Side-chain replacements in a nanobody against a zinc-binding protein

The target was a zinc-binding protein from Betaproteobacteria, or possibly one domain of it. The site comprised a helical face, a short neighbouring strand and nearby loops, with nonpolar side chains bordered by charged ones.

Target sequence: MRSRSLPLVYACSGCSSVAQAANHLAVKLDREGKAEMSCISGVGGGVRSLVKTARSGRPVLALDGCALACVKACLANAGVQPDIHLVLNQLGARKRYQADCSEAELAVADAVVTEAAEALQRKIGRAAGADVLVDS

Starting binder, a nanobody of 120 residues: EVQLVESGGGLVQPGRSLTLSCAASGFTLSSIGVGWYRQAPGKQRELVAAIAKGRIVYIDSVRGRFTISRDNAKNSIYLQMNSLRPEDTALYYCARFGFDADGGLLEKYWGQGTQVTVSS

Backbone model:
Amino acid sequence: MRSRSLPLVYACSGCSSVAQAANHLAVKLDREGKAEMSCISGVGGGVRSLVKTARSGRPVLALDGCALACVKACLANAGVQPDIHLVLNQLGARKRYQADCSEAELAVADAVVTEAAEALQRKIGRAAGADVLVDS
Amino acid sequence: EVQLVESGGGLVQPGRSLTLSCAASGFTLSSIGVGWYRQAPGKQRELVAAIAKGRIVYIDSVRGRFTISRDNAKNSIYLQMNSLRPEDTALYYCARFGFDADGGLLEKYWGQGTQVTVSS
């Protein structure tokens, strides 16, 4: 029921504050029904079914914590370019080890990430409308 | 052209107040996230305060001393800075974040900044 109606989201899984924030926000999007979170480790590891999902043509939101852009790199190795790529460090969240992002940093990242997912949902709606026009 | 122009900085003594202003042109502030950031010499730029999806947030070191506000009629944001301390010395920038009405990701845009120096 949900597979084609939602964008996909992939998130950084490293130990830094910004990587953990990316993961947290991806889970939040999934729980709220704004995106379907899929497994970046499976894409990076070449797991057949997860690469197939990434290559499905669904809009892709990639959440990286920092400029190393590991999520984007994993997707690129699978032949996928994200429709939106967000780097949380560039949204003002500071990269820290052994600490979390502040509530303020997370709130800013949350707002932008949520708007990105909603933008991709609207893109799915427009594409669905265009497909309908073709059959008429 | 998109512009954010910061003003209101200066040299002040500890314990005093300043009001920073940021005038936006080339886009409308009312539907997007906005924030104040600062960069001290030799440090990374850090968030100070933001208005995000109707929420107002502050970093811990300024909560209770700084107040962010937005005036949509003047297409401007402000930072009221009370009880200033030497560690607040920095170049202060305003920024926008979010998506435009057509769903395109807004480029984060920084002005030149306005210098705040707190010293005896």

Residues were numbered sequentially along each chain, not by an antibody convention. All structures and changes in binding were computed, and none was measured at the bench. Each mutant was made from and compared with the baseline, the best design up to that point.

In the starting model, binder Leu47, Lys53, Val57, Phe97 and Phe99 lay along the target helix between Ala104 and Ala116. Binder Tyr37 made a hydrogen bond to the backbone of target Leu91, and binder Leu105 rested on target Leu86.

The R55Q mutant was predicted to associate with the target about as readily as the baseline, and was not kept. Arg55, in the binder's CDR2 loop, had only grazed target Ala107, and glutamine made no lasting contact. Although binder Leu105 also left target Leu86, the positive charge appeared dispensable.

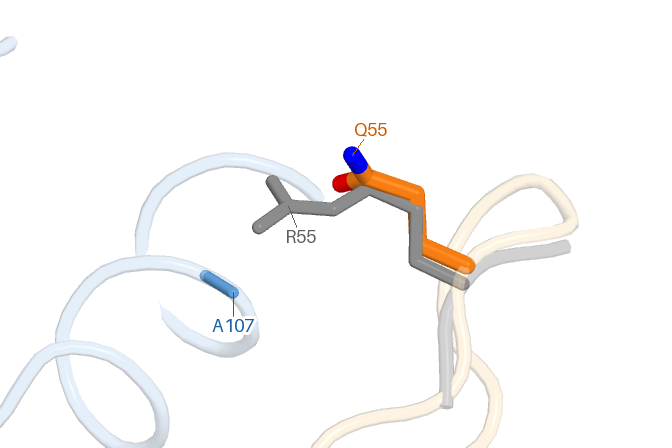
R55Q near target Ala107, with the old side chain gray, the new one orange and target residues blue. Throughout, dashed lines are the polar contacts of just the one model drawn; a bond that most other predictions lack is treated as absent in the text.

With R55G, predicted affinity worsened, and the baseline stood. The mutant could not be placed reliably on the target. Since glutamine had been tolerated without a steady contact, the likelier cause was glycine loosening the CDR2 backbone.

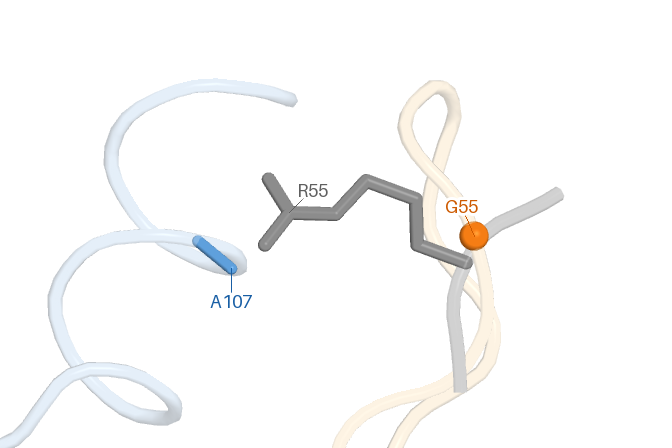
R55G beside target Ala107.

The effect of F97M on computed binding was to reduce it, so it was discarded. Phe97 in CDR3 had packed against target Val108 and Val112, whereas methionine reached only Val108. The binder shifted, and its Leu105 lost target Leu86. A flexible chain probably covered this nonpolar patch less well than a flat ring.

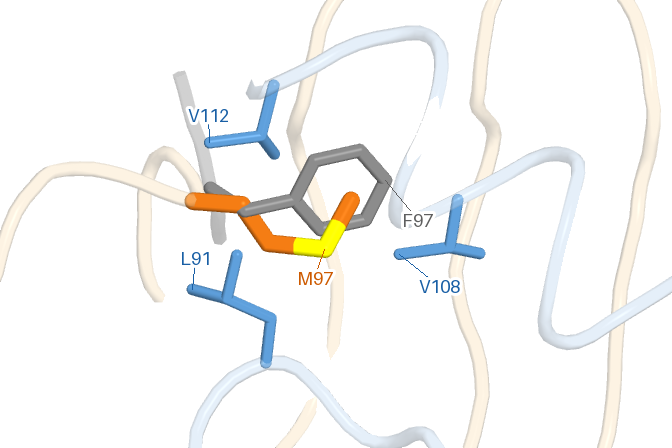
F97M with target Leu91, Val108 and Val112.

Within the binder, K108T increased predicted affinity and entered the baseline. The CDR3 lysine had brushed target Gln90, and threonine had no steady partner in this model, so the contacts did not explain the gain.

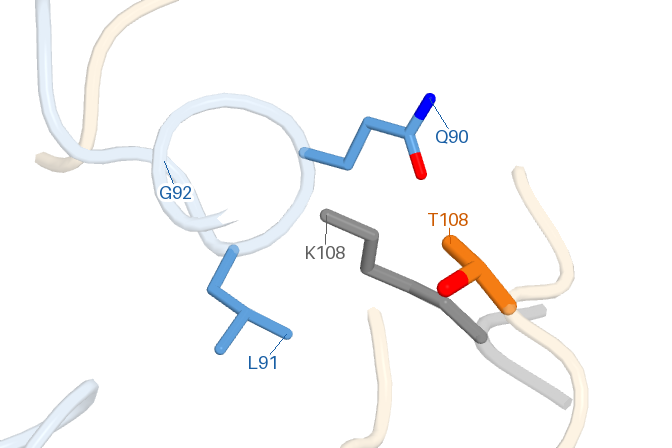
K108T with target Gln90, Leu91 and Gly92.

The F99R mutant was expected to associate less readily than the baseline and was set aside. Phe99 in CDR3 had lain against target Ile84, Val112, Glu115 and Ala116. Arginine gave up this packing and approached target Arg122, while binder Leu106 moved onto target Glu115 and Ala116 and binder Leu105 left target Leu86. Lost nonpolar packing and repulsion between positive charges plausibly both contributed.

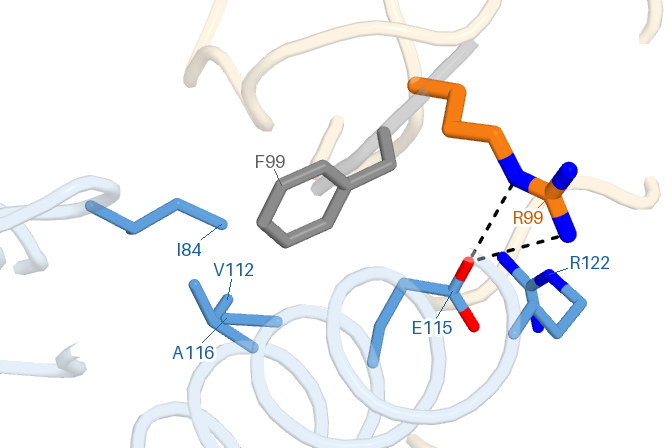
F99R with target Ile84, Val112, Glu115, Ala116 and Arg122.

With G33T, A101L and L105R together, predicted affinity improved, and all were carried forward. Binder Thr33 in CDR1 met target Val112 and binder Leu101 in CDR3 met target Ala119, where the smaller residues had made no regular contact. Binder Arg105 relinquished target Leu86, but binder Leu106 took it over, and Phe97 gained target Leu91. Broader nonpolar coverage was a reasonable explanation, although no replacement could be credited alone.

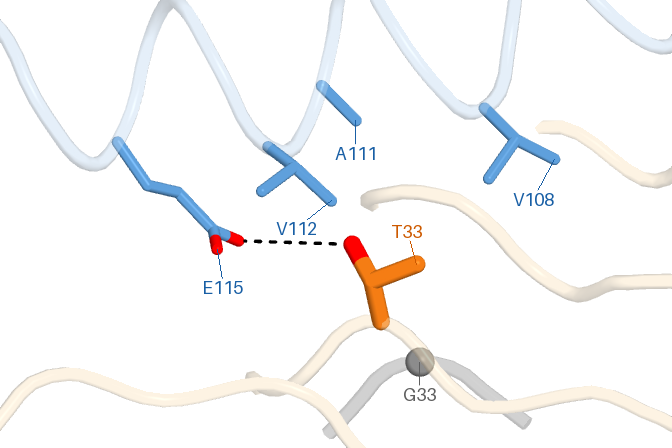
G33T with target Val108, Ala111, Val112 and Glu115.

F97H did essentially nothing to computed binding, and phenylalanine stayed. The old ring had contacted target Leu91 and Val112, and histidine contacted Leu91 and Val108. Set beside the methionine result, this suggested that a flat ring mattered more here than hydrophobicity alone.

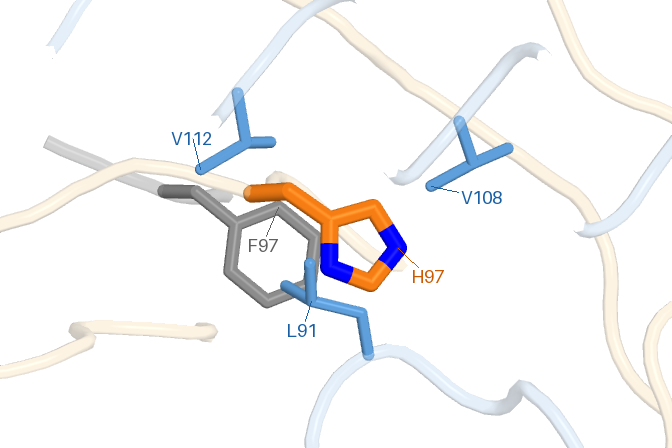
F97H with target Leu91, Val108 and Val112.

The A50T replacement decreased the binder's predicted affinity and was dropped. Ala50 in CDR2 had scarcely reached target Val108, whereas threonine packed against it. Binder Ala52 also gained target Ala107, and target Glu103 acquired packing from binder Val57 and a salt bridge from binder Arg63. These added contacts left the loss unexplained, a reminder that more contact need not mean a better fit.

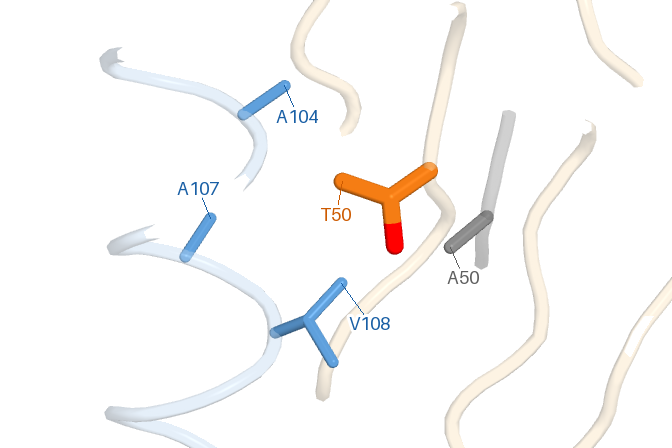
A50T with target Ala104, Ala107 and Val108.

The mutant combining T33K and G104N was predicted to associate far less readily than the baseline, which was retained. Binder Thr33 had rested on target Val112, and binder Gly104 had skimmed target Asp83, Ile84 and His85. No dependable arrangement emerged for the mutant. A charge beside the valine or a side chain crowding the strand could each have been responsible.

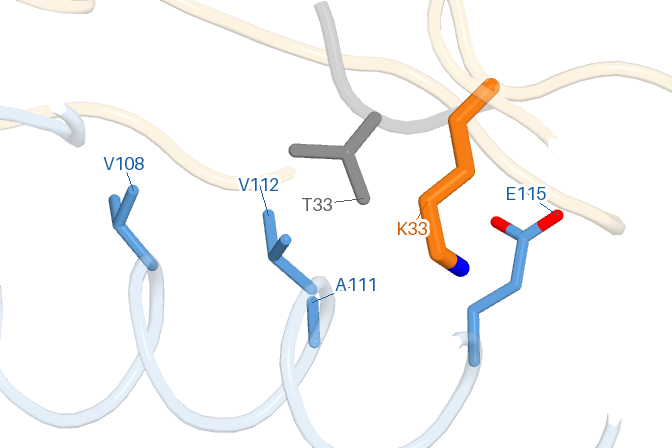
T33K with target Val108, Ala111, Val112 and Glu115.

With L106A, modelled affinity improved, giving a new baseline. The CDR3 leucine had packed against target Leu86, while alanine lightly touched His85, Leu86, Gln90 and Leu91. Binder Phe97 gained target Gly92, but Tyr37 lost its hydrogen bond to target Leu91, and Leu47 lost target Val108. The smaller residue may have let CDR3 settle more comfortably, though the contacts alone did not establish this.

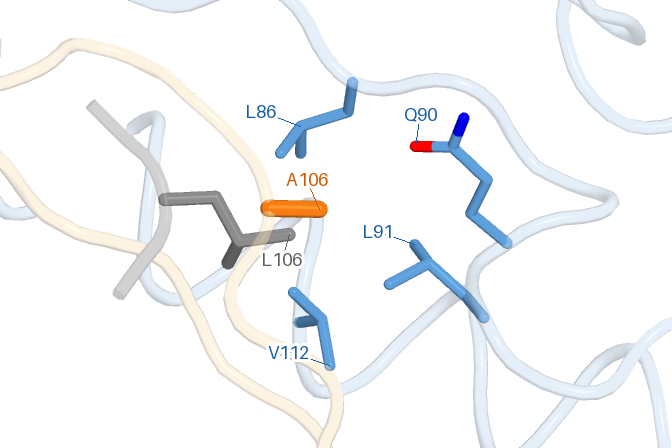
L106A with target Leu86, Gln90, Leu91 and Val112.

The joint effect of A50E, K53S and Y58V was to reduce computed binding greatly, and none was kept. In CDR2, Lys53 had leaned on target Ala111, while Ala50 and Tyr58 had just reached target Val108 and Ala104, respectively. The mutant's position on the target was uncertain. Glutamate beside a nonpolar valine was one plausible cause, inseparable here from the shortening of the other side chains.

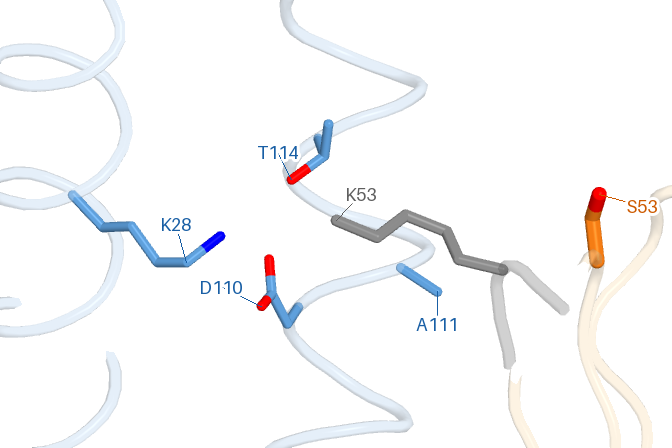
K53S, laid onto the earlier design's pose, with target Lys28, Asp110, Ala111 and Thr114.

Together, V57F, F97V and F99E sharply decreased the binder's predicted affinity, leaving the baseline unchanged. Binder Val57 had covered target Ala104 and Ala107, Phe97 had covered target Leu91, Gly92 and Val108, and Phe99 had covered target Ile84, Glu115, Ala116 and Ala119. No reliable complex was obtained. Added bulk at 57, a missing ring at 97 and a negative charge near target Glu115 were all possible causes.

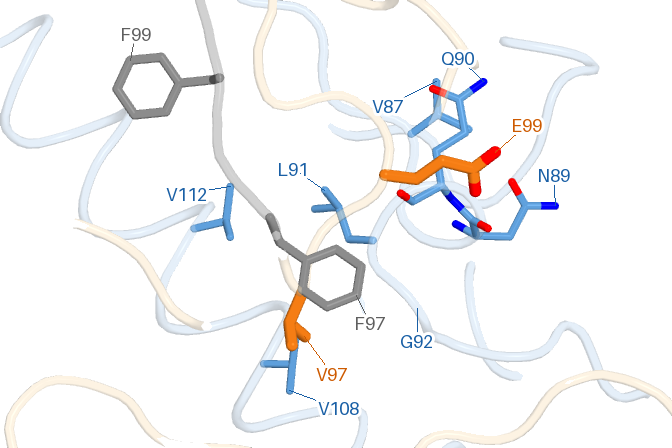
F99E and F97V, laid onto the earlier design's pose, with target residues including Leu91, Gly92, Val108 and Val112.

The mutant carrying I32A and K53R was predicted to associate more readily and became the baseline. Binder residue 32 had no persistent target contact in either form. Binder Arg53 kept the lysine's packing on target Ala111, extended along Thr114 and Glu115, and formed a salt bridge with Glu118, despite lying near the positive target Lys34. Arginine's reach and broad charged group offered a likely explanation, but an indirect contribution from I32A could not be excluded.

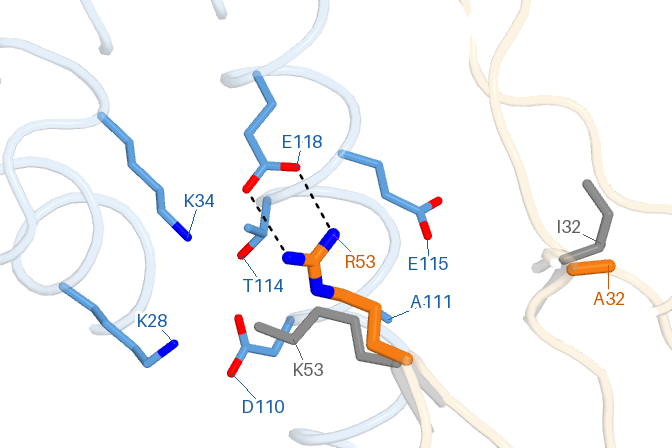
K53R and I32A with target residues including Lys34, Ala111, Thr114, Glu115 and Glu118.

With G98V, predicted affinity worsened greatly, and glycine was retained. Gly98 in CDR3 had made glancing contact with target Leu91 and Val112, and valine found no stable partner. Elsewhere, binder Arg53, Phe97 and Leu101 lost their packing on target Glu115, Gly92 and Ile84, respectively. Such scattered losses suggested that the branched side chain disturbed a loop shape that glycine allowed.

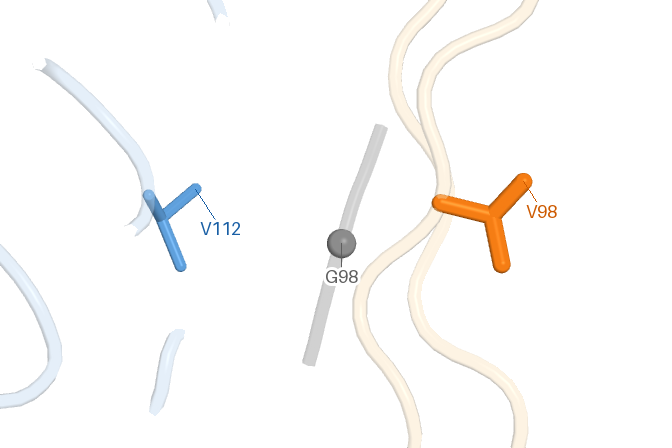
G98V beside target Val112.

S31G made essentially no difference to computed binding and was not adopted. Serine and glycine at this CDR1 position both only brushed target Glu115, so the hydroxyl group apparently contributed little.

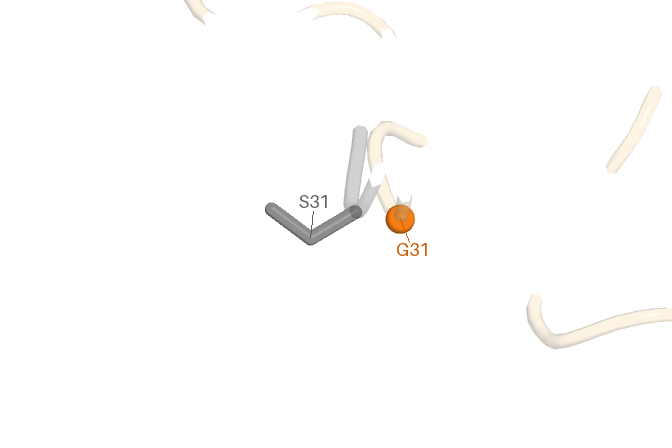
S31G, with no target residue close enough to be drawn.

The replacements V57A, F97H and F99V together left predicted affinity about the same and were not carried forward. Binder Ala57 contacted target Glu103 and Ala104 instead of Ala104 and Ala107. His97 kept only target Val108, and Val99 kept target Ile84, Glu115 and Ala116 but lost Ala119. Binder Gln44 and Arg53 lost packing on target Arg94 and Glu115, and binder Thr108 lost a hydrogen bond to target Gln90. In possible compensation, binder Ala52 and Ala106 gained target Ala107 and Leu91, and binder Arg63 formed a salt bridge with target Glu103.

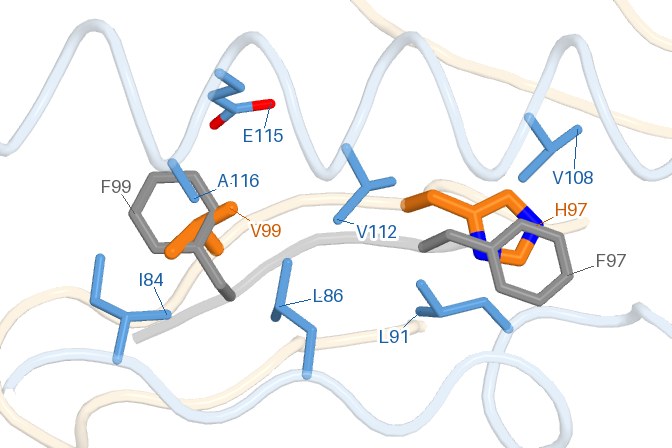
F99V and F97H with target residues including Ile84, Leu91, Val108, Glu115 and Ala116.

The best design therefore carried I32A, G33T, K53R, A101L, L105R, L106A and K108T. It was predicted to bind far better than the starting nanobody, and its interface was modelled with confidence.

Final sequence: EVQLVESGGGLVQPGRSLTLSCAASGFTLSSATVGWYRQAPGKQRELVAAIARGRIVYIDSVRGRFTISRDNAKNSIYLQMNSLRPEDTALYYCARFGFDLDGGRAETYWGQGTQVTVSS

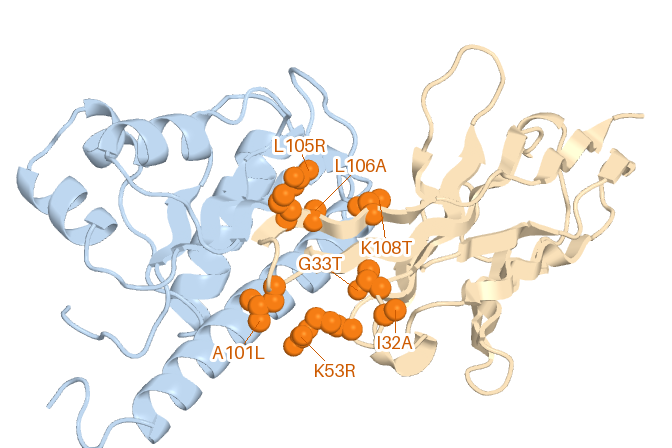
The whole final complex, with the target pale blue, the binder pale orange and side chains that differ from the start as orange spheres.

Overall, the predictions favored a largely nonpolar centre supplied by CDR3: a flat ring at binder position 97 over target Leu91, Gly92 and Val108, and a nonpolar side chain at 99 between target Ile84 and the helix. Histidine was tolerated at 97, and valine at 99 in one combination. Binder Thr33 and Leu101, introduced together, extended this surface and finally rested on target Val108 and Ile84, while binder Leu47 and Val57 covered the helix around target Ala104.

At the rim, the favored design paired binder Arg53 with target Glu118. Binder Tyr37, Gly104 and Thr108 made hydrogen bonds to the target backbone at Gly92, His85 and Gln90, respectively, and binder Gln44 made one to target Arg94. Small residues were preferred at binder positions 50, 98 and 106. The predictions argued against glycine at 55, methionine at 97, arginine at 99 and especially valine at 98. Less certainly, because they were tried only in combinations, they also argued against charges facing the nonpolar helix surface from positions 33 and 50.